Client: My target is the urease accessory protein UreE from Alphaproteobacteria. What chemical problem does the site pose?

Consultant: It mixes hydrophobic and acidic side chains across strands and loops, so a binder has to cover nonpolar surface without stranding charges. The structures and outcomes I describe all come from computation, not experiment.

Client: The target sequence is: MAERPTARILHRAGTWSGAYDLATLTYEERFLRRKMLTTVHDEAFLADLPETVSLGHGDALELTDGRLIEVIAAEEPLYEITGENLTRLAWHIGNRHMPCQIEPGRLLIQRDHVIRDMLERLGASLRDVQEPFTPEGGAYGHGRTHSHAH

My starting design, an 89-residue minibinder, is: MSEEEREHLIERIVKYINQLRDDVERALEWAAREIEAIREDESLSEEEKREAIEETIERAIRIIKVYIGLYLRKIISILKKLEELEREQ

A model of the two together, with the target as the first chain:
């Protein structure tokens, strides 16, 4: 039996073409270094990257045989947040180290009842939605920080 | 309220239509580039070129079907929610 298909190379969105298959991954599932993943055709492959990364919607993982698996942000449970002062609401969300997607006229966060209560007390309206989650991020993306070493 | 929810859902449908269009365009652009590269590859016999072009087309069709299925499922789910909102009025 041939070795399990393995991806060791990440291509960022816009830098690749020619997808062979897709993997739909939630926000938490896109934060990885070494993990078994399944394509939309139920084909398993191992992501085995040189370092822990956050995969983005539209990135591709390159299998050792050259085939590309495109990463698609899965729909997942979120709160849609609206209100008069989204900037202040986003500040409070960031202060609690929660990832936040910022759009004109709304914010999206993962569901948390304690945070919901806080935001409602601050005047926010929250709705349950199922949408892809692509929060503000980068090297300092809050909520993904590991405990510091001893 | 329900009018805001309806507008939000319609915006999501448009977003998925645009994403589907973009994904299909990328797949077609890739296939066209691959076919041109195959045509120009002097190391391939005419039969090898034909087989490679067929494989390229089949791969493009395969991934386009995947994109269509993915986004249509999302859109259909939204249409069901819109139908439910209309019945509640």
């Amino acid at each position: 039996m041939a070795e399990r298909p393995t991806a060791r190379i990440l291509h960022r969105a816009g830098t690749w073409s020619g997808a062979y298959d897709l993997a739909t991954l939630t926000y938490e599932e896109r934060f990885l270094r070494r993990k078994m993943l399944t394509t939309v055709h139920d084909e398993a492959f191992l992501a085995d990257l040189p370092e822990t990364v956050s995969l983005g919607h539209g990135d591709a993982l390159e299998l050792t045989d050259g085939r590309l698996i495109e990463v698609i942000a899965a729909e997942e449970p979120l709160y849609e947040i609206t209100g008069e002062n989204l900037t202040r609401l986003a500040w409070h969300i960031g202060n609690r180290h929660m990832p936040c997607q910022i759009e004109p006229g709304r914010l999206l966060i993962q569901r948390d009842h304690v945070i919901r209560d806080m935001l409602e007390r601050l005047g926010a309206s929250l709705r349950d939605v199922q949408e892809p989650f692509t929060p503000e991020g980068g090297a300092y993306g809050h909520g993904r920080t590991h405990s510091h070493a001893h | 309220m329900s009018e805001e929810e309806r507008e939000h859902l319609i915006e999501r449908i448009v977003k998925y239509i645009n994403q589907l269009r973009d994904d299909v365009e990328r797949a077609l652009e890739w296939a066209a580039r691959e076919i041109e590269a195959i045509r120009e590859d002097e190391s391939l016999s005419e039969e090898e070129k034909r087989e490679a072009i067929e494989e390229t087309i089949e791969r493009a069709i395969r991934i386009i079907k995947v994109y269509i299925g993915l986004y249509l499922r999302k859109i259909i789910s939204i249409l069901k929610k819109l139908e439910e909102l209309e019945r509640e009025q």

Calling the best design so far the parent, does the R59->Y mutant show enhanced affinity over it?

Consultant: No, predicted affinity is diminished. Position 59, in the binder's second helix, rests against target Y20 as either arginine or tyrosine. The mutation removes a positive charge, but the contacts alone don't explain the decline.

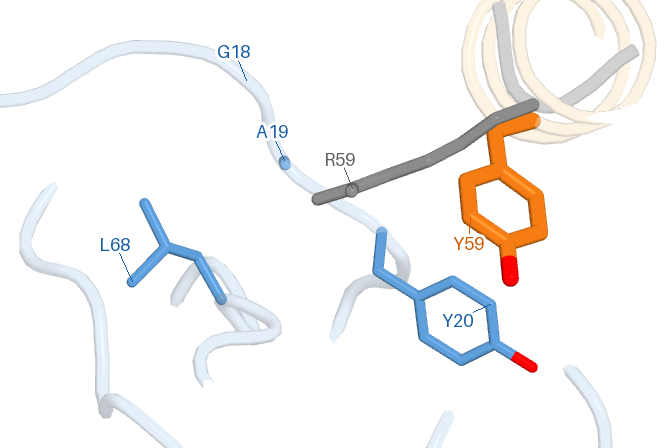
R59->Y near target G18, A19, Y20 and L68, with the old side chain gray, the new one orange and target residues blue. Dashes in these pictures mark polar contacts in a single prediction; the discussion ignores those that don't recur across predictions.

Client: Before I order R26->L/W30->Y/R62->I, does it hurt binding?

Consultant: Yes, predicted binding suffers. In the first helix, L26 loses arginine's salt bridge to target E70, while Y30 keeps target G18 and adds Y20. In the second, I62 touches target V40 and H41 but gives up a hydrogen bond to H41. The lost polar contacts may outweigh the added packing, though no single mutation can be blamed.

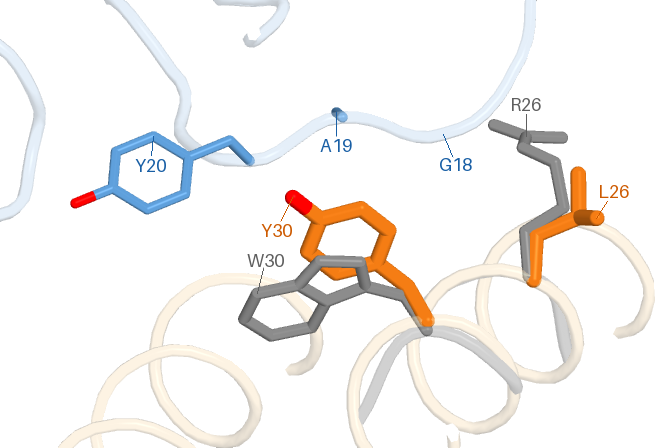
W30->Y and R26->L near target G18, A19 and Y20, with the old binder laid onto the new pose.

Client: I'm curious whether Y67->K leaves the target bound more firmly.

Consultant: No, about as firmly, by prediction. The second helix's Y67 lies against target L22 and E70 and hydrogen-bonds to E70. Lysine still reaches L22 and forms a salt bridge with E70, apparently an even trade. The parent keeps tyrosine.

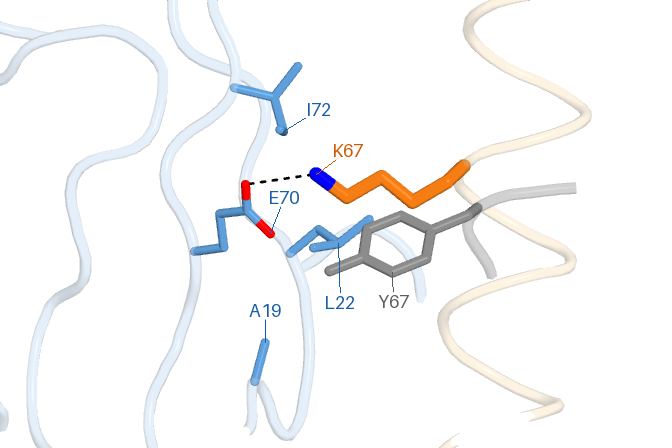
Y67->K with target A19, L22, E70 and I72.

Client: Does R59->F make this a better binder?

Consultant: No, a worse one in the model. Phenylalanine keeps the contact with target Y20 and adds H41, yet fares poorly, as tyrosine did. Losing the charge near an acidic patch could matter in this parent, but that is an inference.

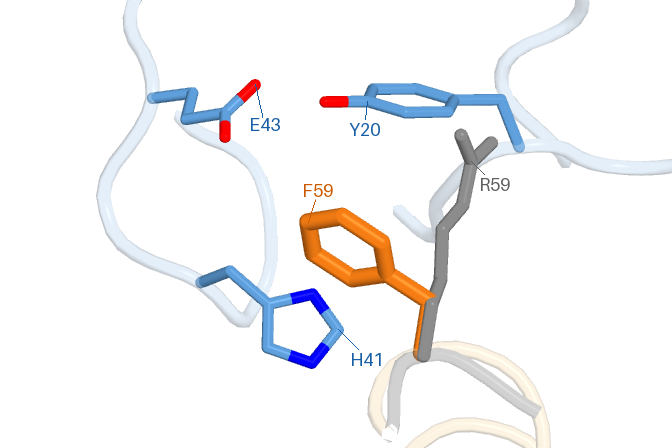
R59->F near target Y20, H41 and E43, with the old binder laid onto the new pose.

Client: Could V66->F weaken the interaction?

Consultant: Unlikely; it is predicted to strengthen it. From the second helix, valine reaches only target L22, whereas phenylalanine spans L22, T24 and V40. Binder I63 loses its hold on L22, but the ring probably more than compensates by covering more nonpolar surface. This mutant becomes the parent.

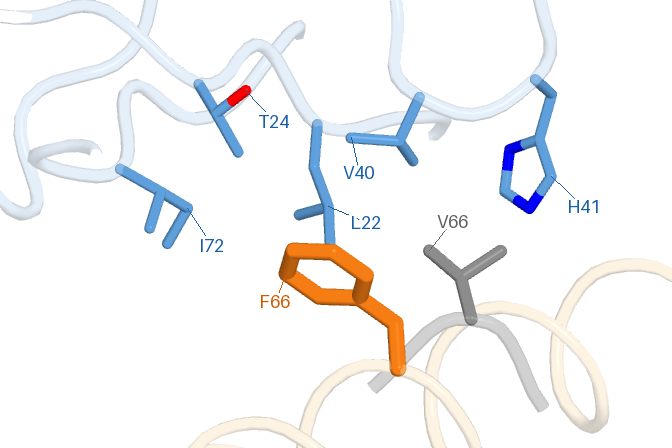
V66->F with target L22, T24, V40, H41 and I72.

Client: Does W30->I/R59->F/Y71->T bind more tightly than this parent?

Consultant: No; predicted binding is far weaker, and the mutant has no reliable placement on the target. In the current parent, W30 lies against target G18 and Y20, while R59 hydrogen-bonds to Y20 and forms salt bridges with target D21 and E43. Binder Y71 has no lasting contact. Losing the arginine's network is a plausible cause, but the mutations can't be separated.

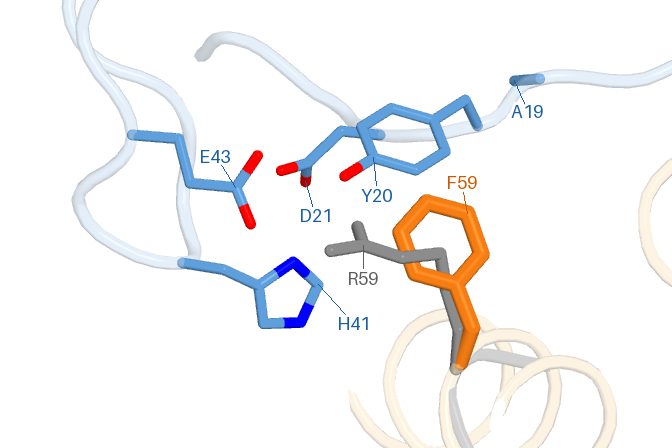
R59->F near target A19, Y20, D21, H41 and E43, with the mutant laid onto the earlier design's pose.

Client: Does R33->E show enhanced affinity?

Consultant: No, computed affinity is comparable. R33, in the first helix, hydrogen-bonds to the backbone of target S17, and glutamate makes no lasting contact. Meanwhile, binder R59 and I63 pick up target H41. The hydrogen bond seems dispensable, or its loss is offset. R33 stays.

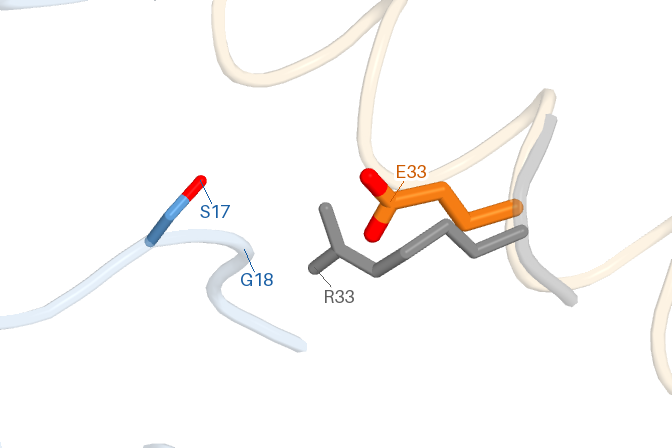
R33->E with target S17 and G18.

Client: Before L70->Y goes on the order sheet, does it hurt binding?

Consultant: No, it is predicted to help. Leucine, in the second helix, only grazes target I72. Tyrosine settles against target H57, I72 and P132 and hydrogen-bonds to the backbone of A73. Binder F66 also gains I72, and binder K74 pairs with target E75. A longer ring with a polar tip seems to suit this spot, and the mutation is carried forward.

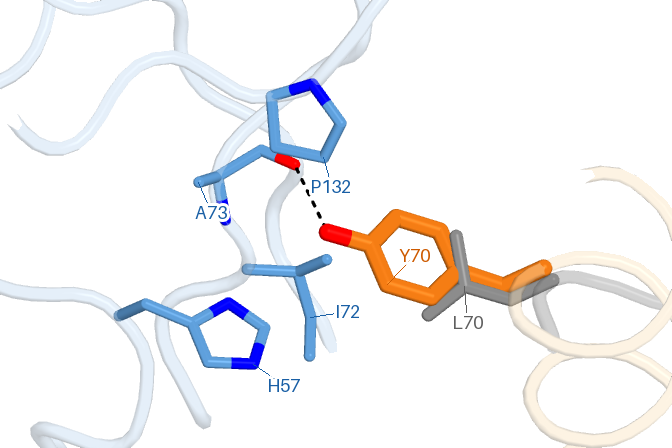
L70->Y with target H57, I72, A73 and P132.

Client: I'd appreciate your insight on whether W30->G/R59->Y/I63->V holds the target more firmly.

Consultant: Yes, more firmly in the prediction, and it becomes the parent. G30 gives up tryptophan's packing against target G18, A19 and Y20, and merely brushes S17 and G18. Y59 stays against Y20 but loses arginine's hydrogen bonds and salt bridges. V63 sits against target L22, which isoleucine only skimmed.

Binder R62 now takes over the bonds to Y20's backbone and D21, and binder R26 gains contact with S17. That handover may be why R59->Y is tolerated here though it hurt earlier, but no single mutation earns the credit.

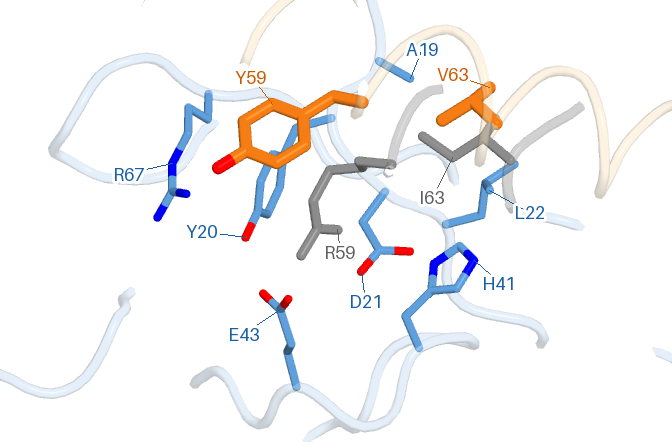
R59->Y and I63->V with target A19, Y20, D21, L22, H41, E43 and R67.

Client: Does R62->Y make it a better binder?

Consultant: No, a far worse one by prediction. R62 forms salt bridges with target D21 and E43, hydrogen-bonds to Y20's backbone and leans on H41. Tyrosine offers only packing against target V40 and H41. With R59 already gone, those acids probably lack a positive partner.

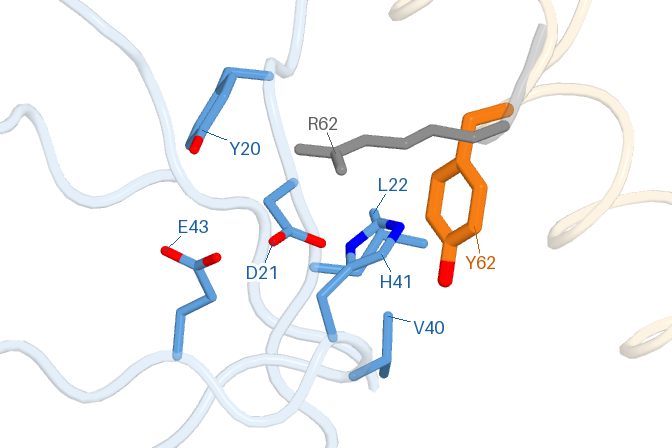
R62->Y with target Y20, D21, L22, V40, H41 and E43.

Client: Could K15->H weaken the interaction?

Consultant: Unlikely; predicted binding stays similar. K15, in the first helix, is only just within reach of target E103, and histidine makes no persistent contact. There seems little to lose here, and the parent is unchanged.

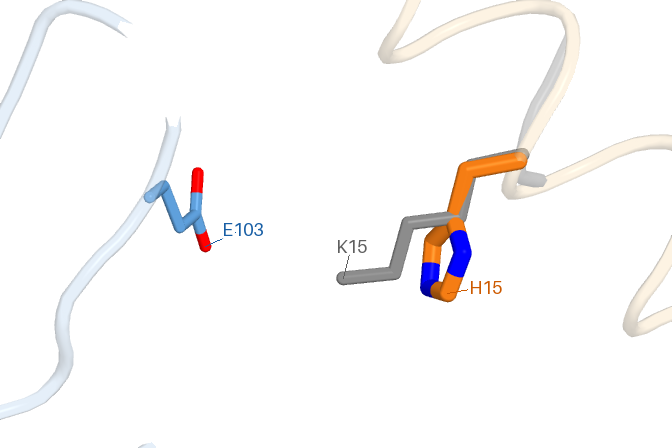
K15->H with target E103.

Client: Does R62->T bind more tightly than the parent?

Consultant: No; binding is expected to be much weaker, with no dependable bound arrangement. Threonine is short and uncharged, so it presumably cannot replace arginine's links to target D21, E43 and the Y20 backbone. Neither a large nor a small neutral residue stands in for R62.

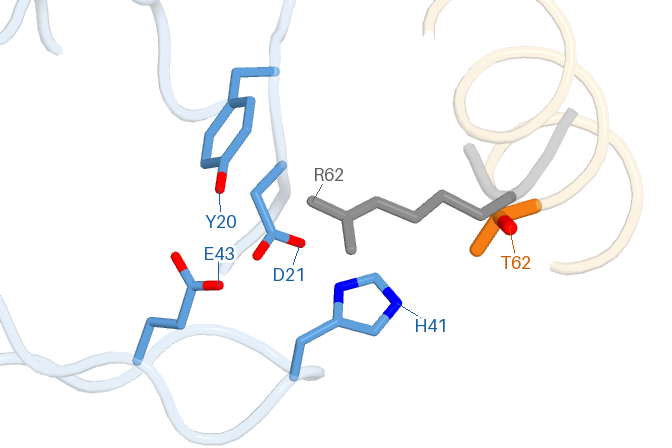
R62->T with target Y20, D21, H41 and E43.

Client: Does R12->L show enhanced affinity?

Consultant: No, modelled affinity is diminished. R12, in the first helix, forms a salt bridge with target E103 and lies against target R106 despite their like charges. Leucine scarcely reaches either. The bridge and packing appear to be worth more than the repulsion costs.

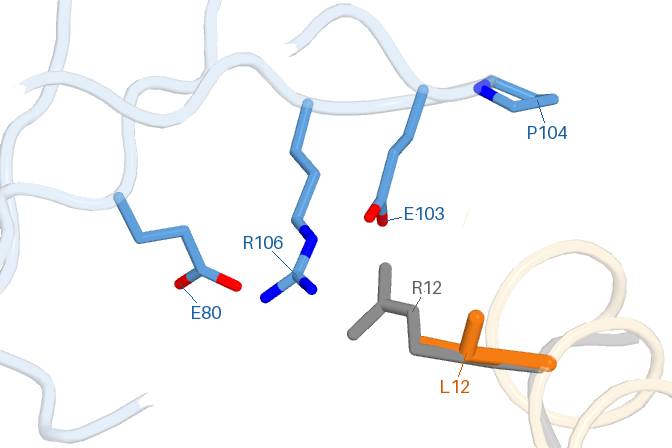
R12->L with target E80, E103, P104 and R106.

Client: Before I order R26->K/F66->T/Y70->D, does it hurt binding?

Consultant: Yes, predicted binding suffers badly, and the model cannot place the binder with confidence. Lysine keeps the charge that R26 offers target E70, but both aromatic rings vanish: F66 from target L22, T24, V40 and I72, and Y70 from H57, I72 and P132. Small polar residues would probably cover that surface poorly, though each mutation's share is unknown.

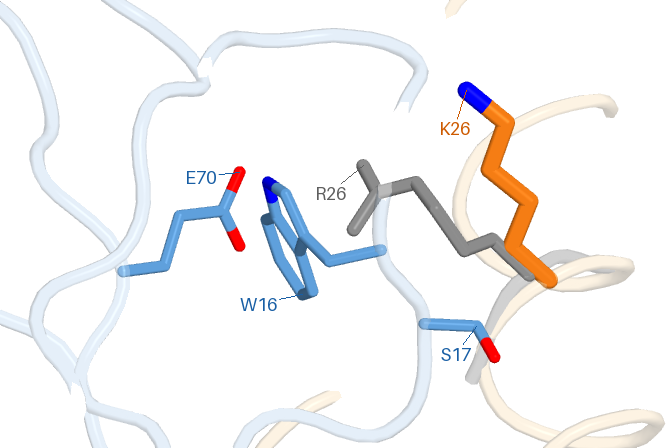
R26->K near target W16, S17 and E70, with the mutant laid onto the earlier design's pose.

Client: I'm curious whether R26->V leaves the target more firmly bound.

Consultant: No, far less firmly, as computed. Valine retains arginine's contacts with target W16 and S17 but loses the salt bridge to target E70. That points to the charge pair as the important part, perhaps especially because binder D23 also sits near that glutamate.

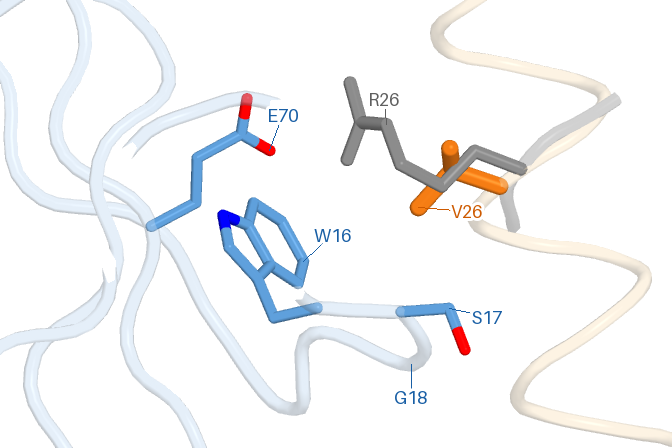
R26->V with target W16, S17, G18 and E70.

Client: Does R12->N/R26->K/R62->K make a better binder?

Consultant: No, the prediction is a much worse one, without a trustworthy docking position. These arginines pair with target acids: R12 with E103, R26 with E70, and R62 with D21 and E43. Asparagine drops the charge, while lysine keeps it with less reach and fewer hydrogen-bond donors. Charge alone may not suffice, but neither lysine is examined by itself.

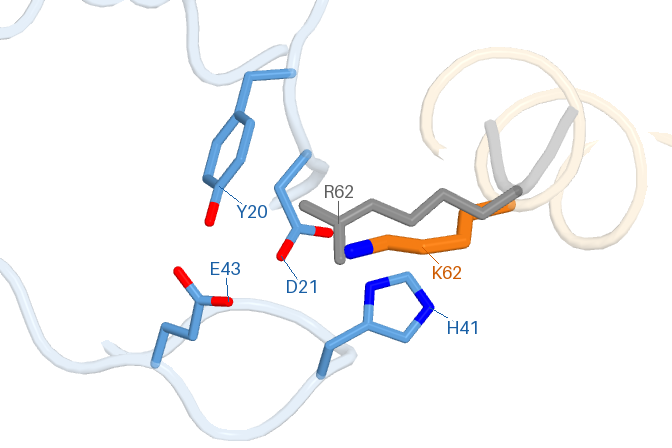
R62->K with target Y20, D21, H41 and E43.

Client: Could G30->S weaken the interaction?

Consultant: Unlikely; it should stay similar, according to the model. Glycine only skirts target S17 and G18, and serine makes contact with S17 to no evident benefit. Either small residue seems to fit beside this loop, and the parent keeps glycine.

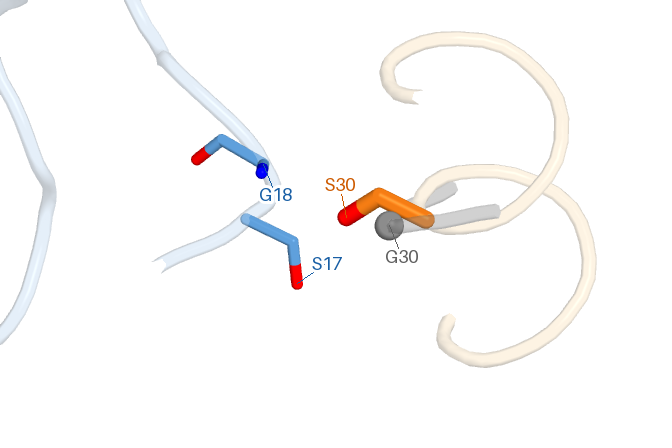
G30->S with target S17 and G18.

Client: Does F66->I bind more tightly?

Consultant: No; predicted binding is far weaker, and no convincing complex emerges. Isoleucine is hydrophobic too, but it probably cannot span target L22, T24, V40 and I72 as the ring does. That fits phenylalanine's earlier advantage over valine, another beta-branched residue.

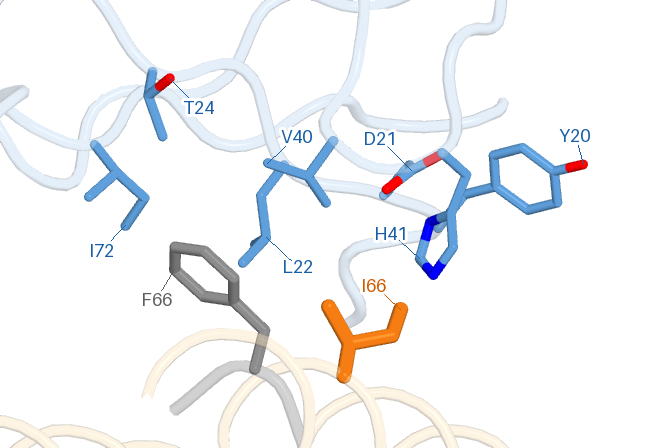
F66->I with target Y20, D21, L22, T24, V40, H41 and I72.

Client: Does Y67->D show enhanced affinity?

Consultant: No, predicted affinity is greatly diminished, and the binder's position becomes uncertain. Tyrosine covers target L22 and hydrogen-bonds to target E70. Aspartate would offer L22 little and put a negative charge beside that acid. Lysine, tolerated in an earlier parent, could satisfy both.

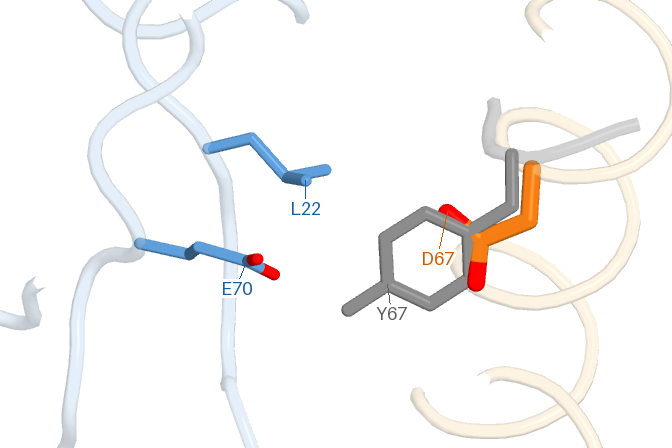
Y67->D near target L22 and E70, with the mutant laid onto the earlier design's pose.

Client: So which design is best overall?

Consultant: The one carrying W30->G/R59->Y/I63->V/V66->F/L70->Y. It is predicted to bind far better than the start, with a confidently modelled interface. Its sequence is: MSEEEREHLIERIVKYINQLRDDVERALEGAAREIEAIREDESLSEEEKREAIEETIEYAIRVIKFYIGYYLRKIISILKKLEELEREQ

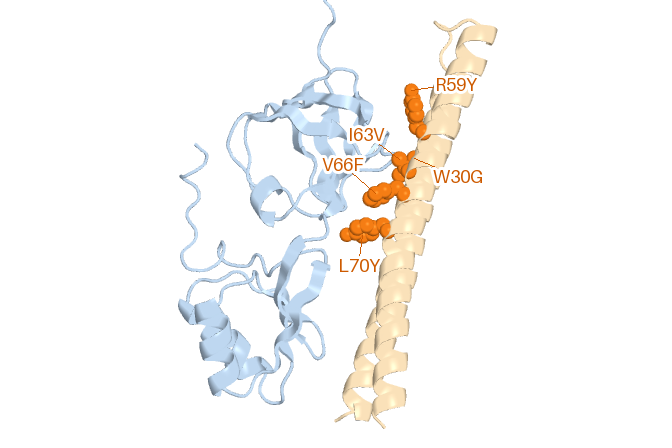
The whole final complex, with the target pale blue, the binder pale orange and side chains that differ from the start as orange spheres.

Client: What does this target want from a binder?

Consultant: The predictions favor aromatic rings on the second helix, backed by arginines facing the target's acids. Binder position 66 wants phenylalanine across target L22, T24, V40 and I72. Position 70 wants tyrosine against target H57, I72 and P132, bonded to A73's backbone. Position 67 needs to reach target L22 while complementing E70, as tyrosine or lysine can.

They also favor arginine at binder 62 for target D21 and E43, at 26 for target E70, and at 12 for target E103. G30, Y59 and V63 are supported only as a set, although serine can replace the glycine. Positions 15 and 33 tolerate the substitutions tried.

The changes to avoid, by these predictions, are neutral replacements for those arginines, a smaller branched residue at 66, an acid at 67, and an aromatic at 59 without the accompanying mutations.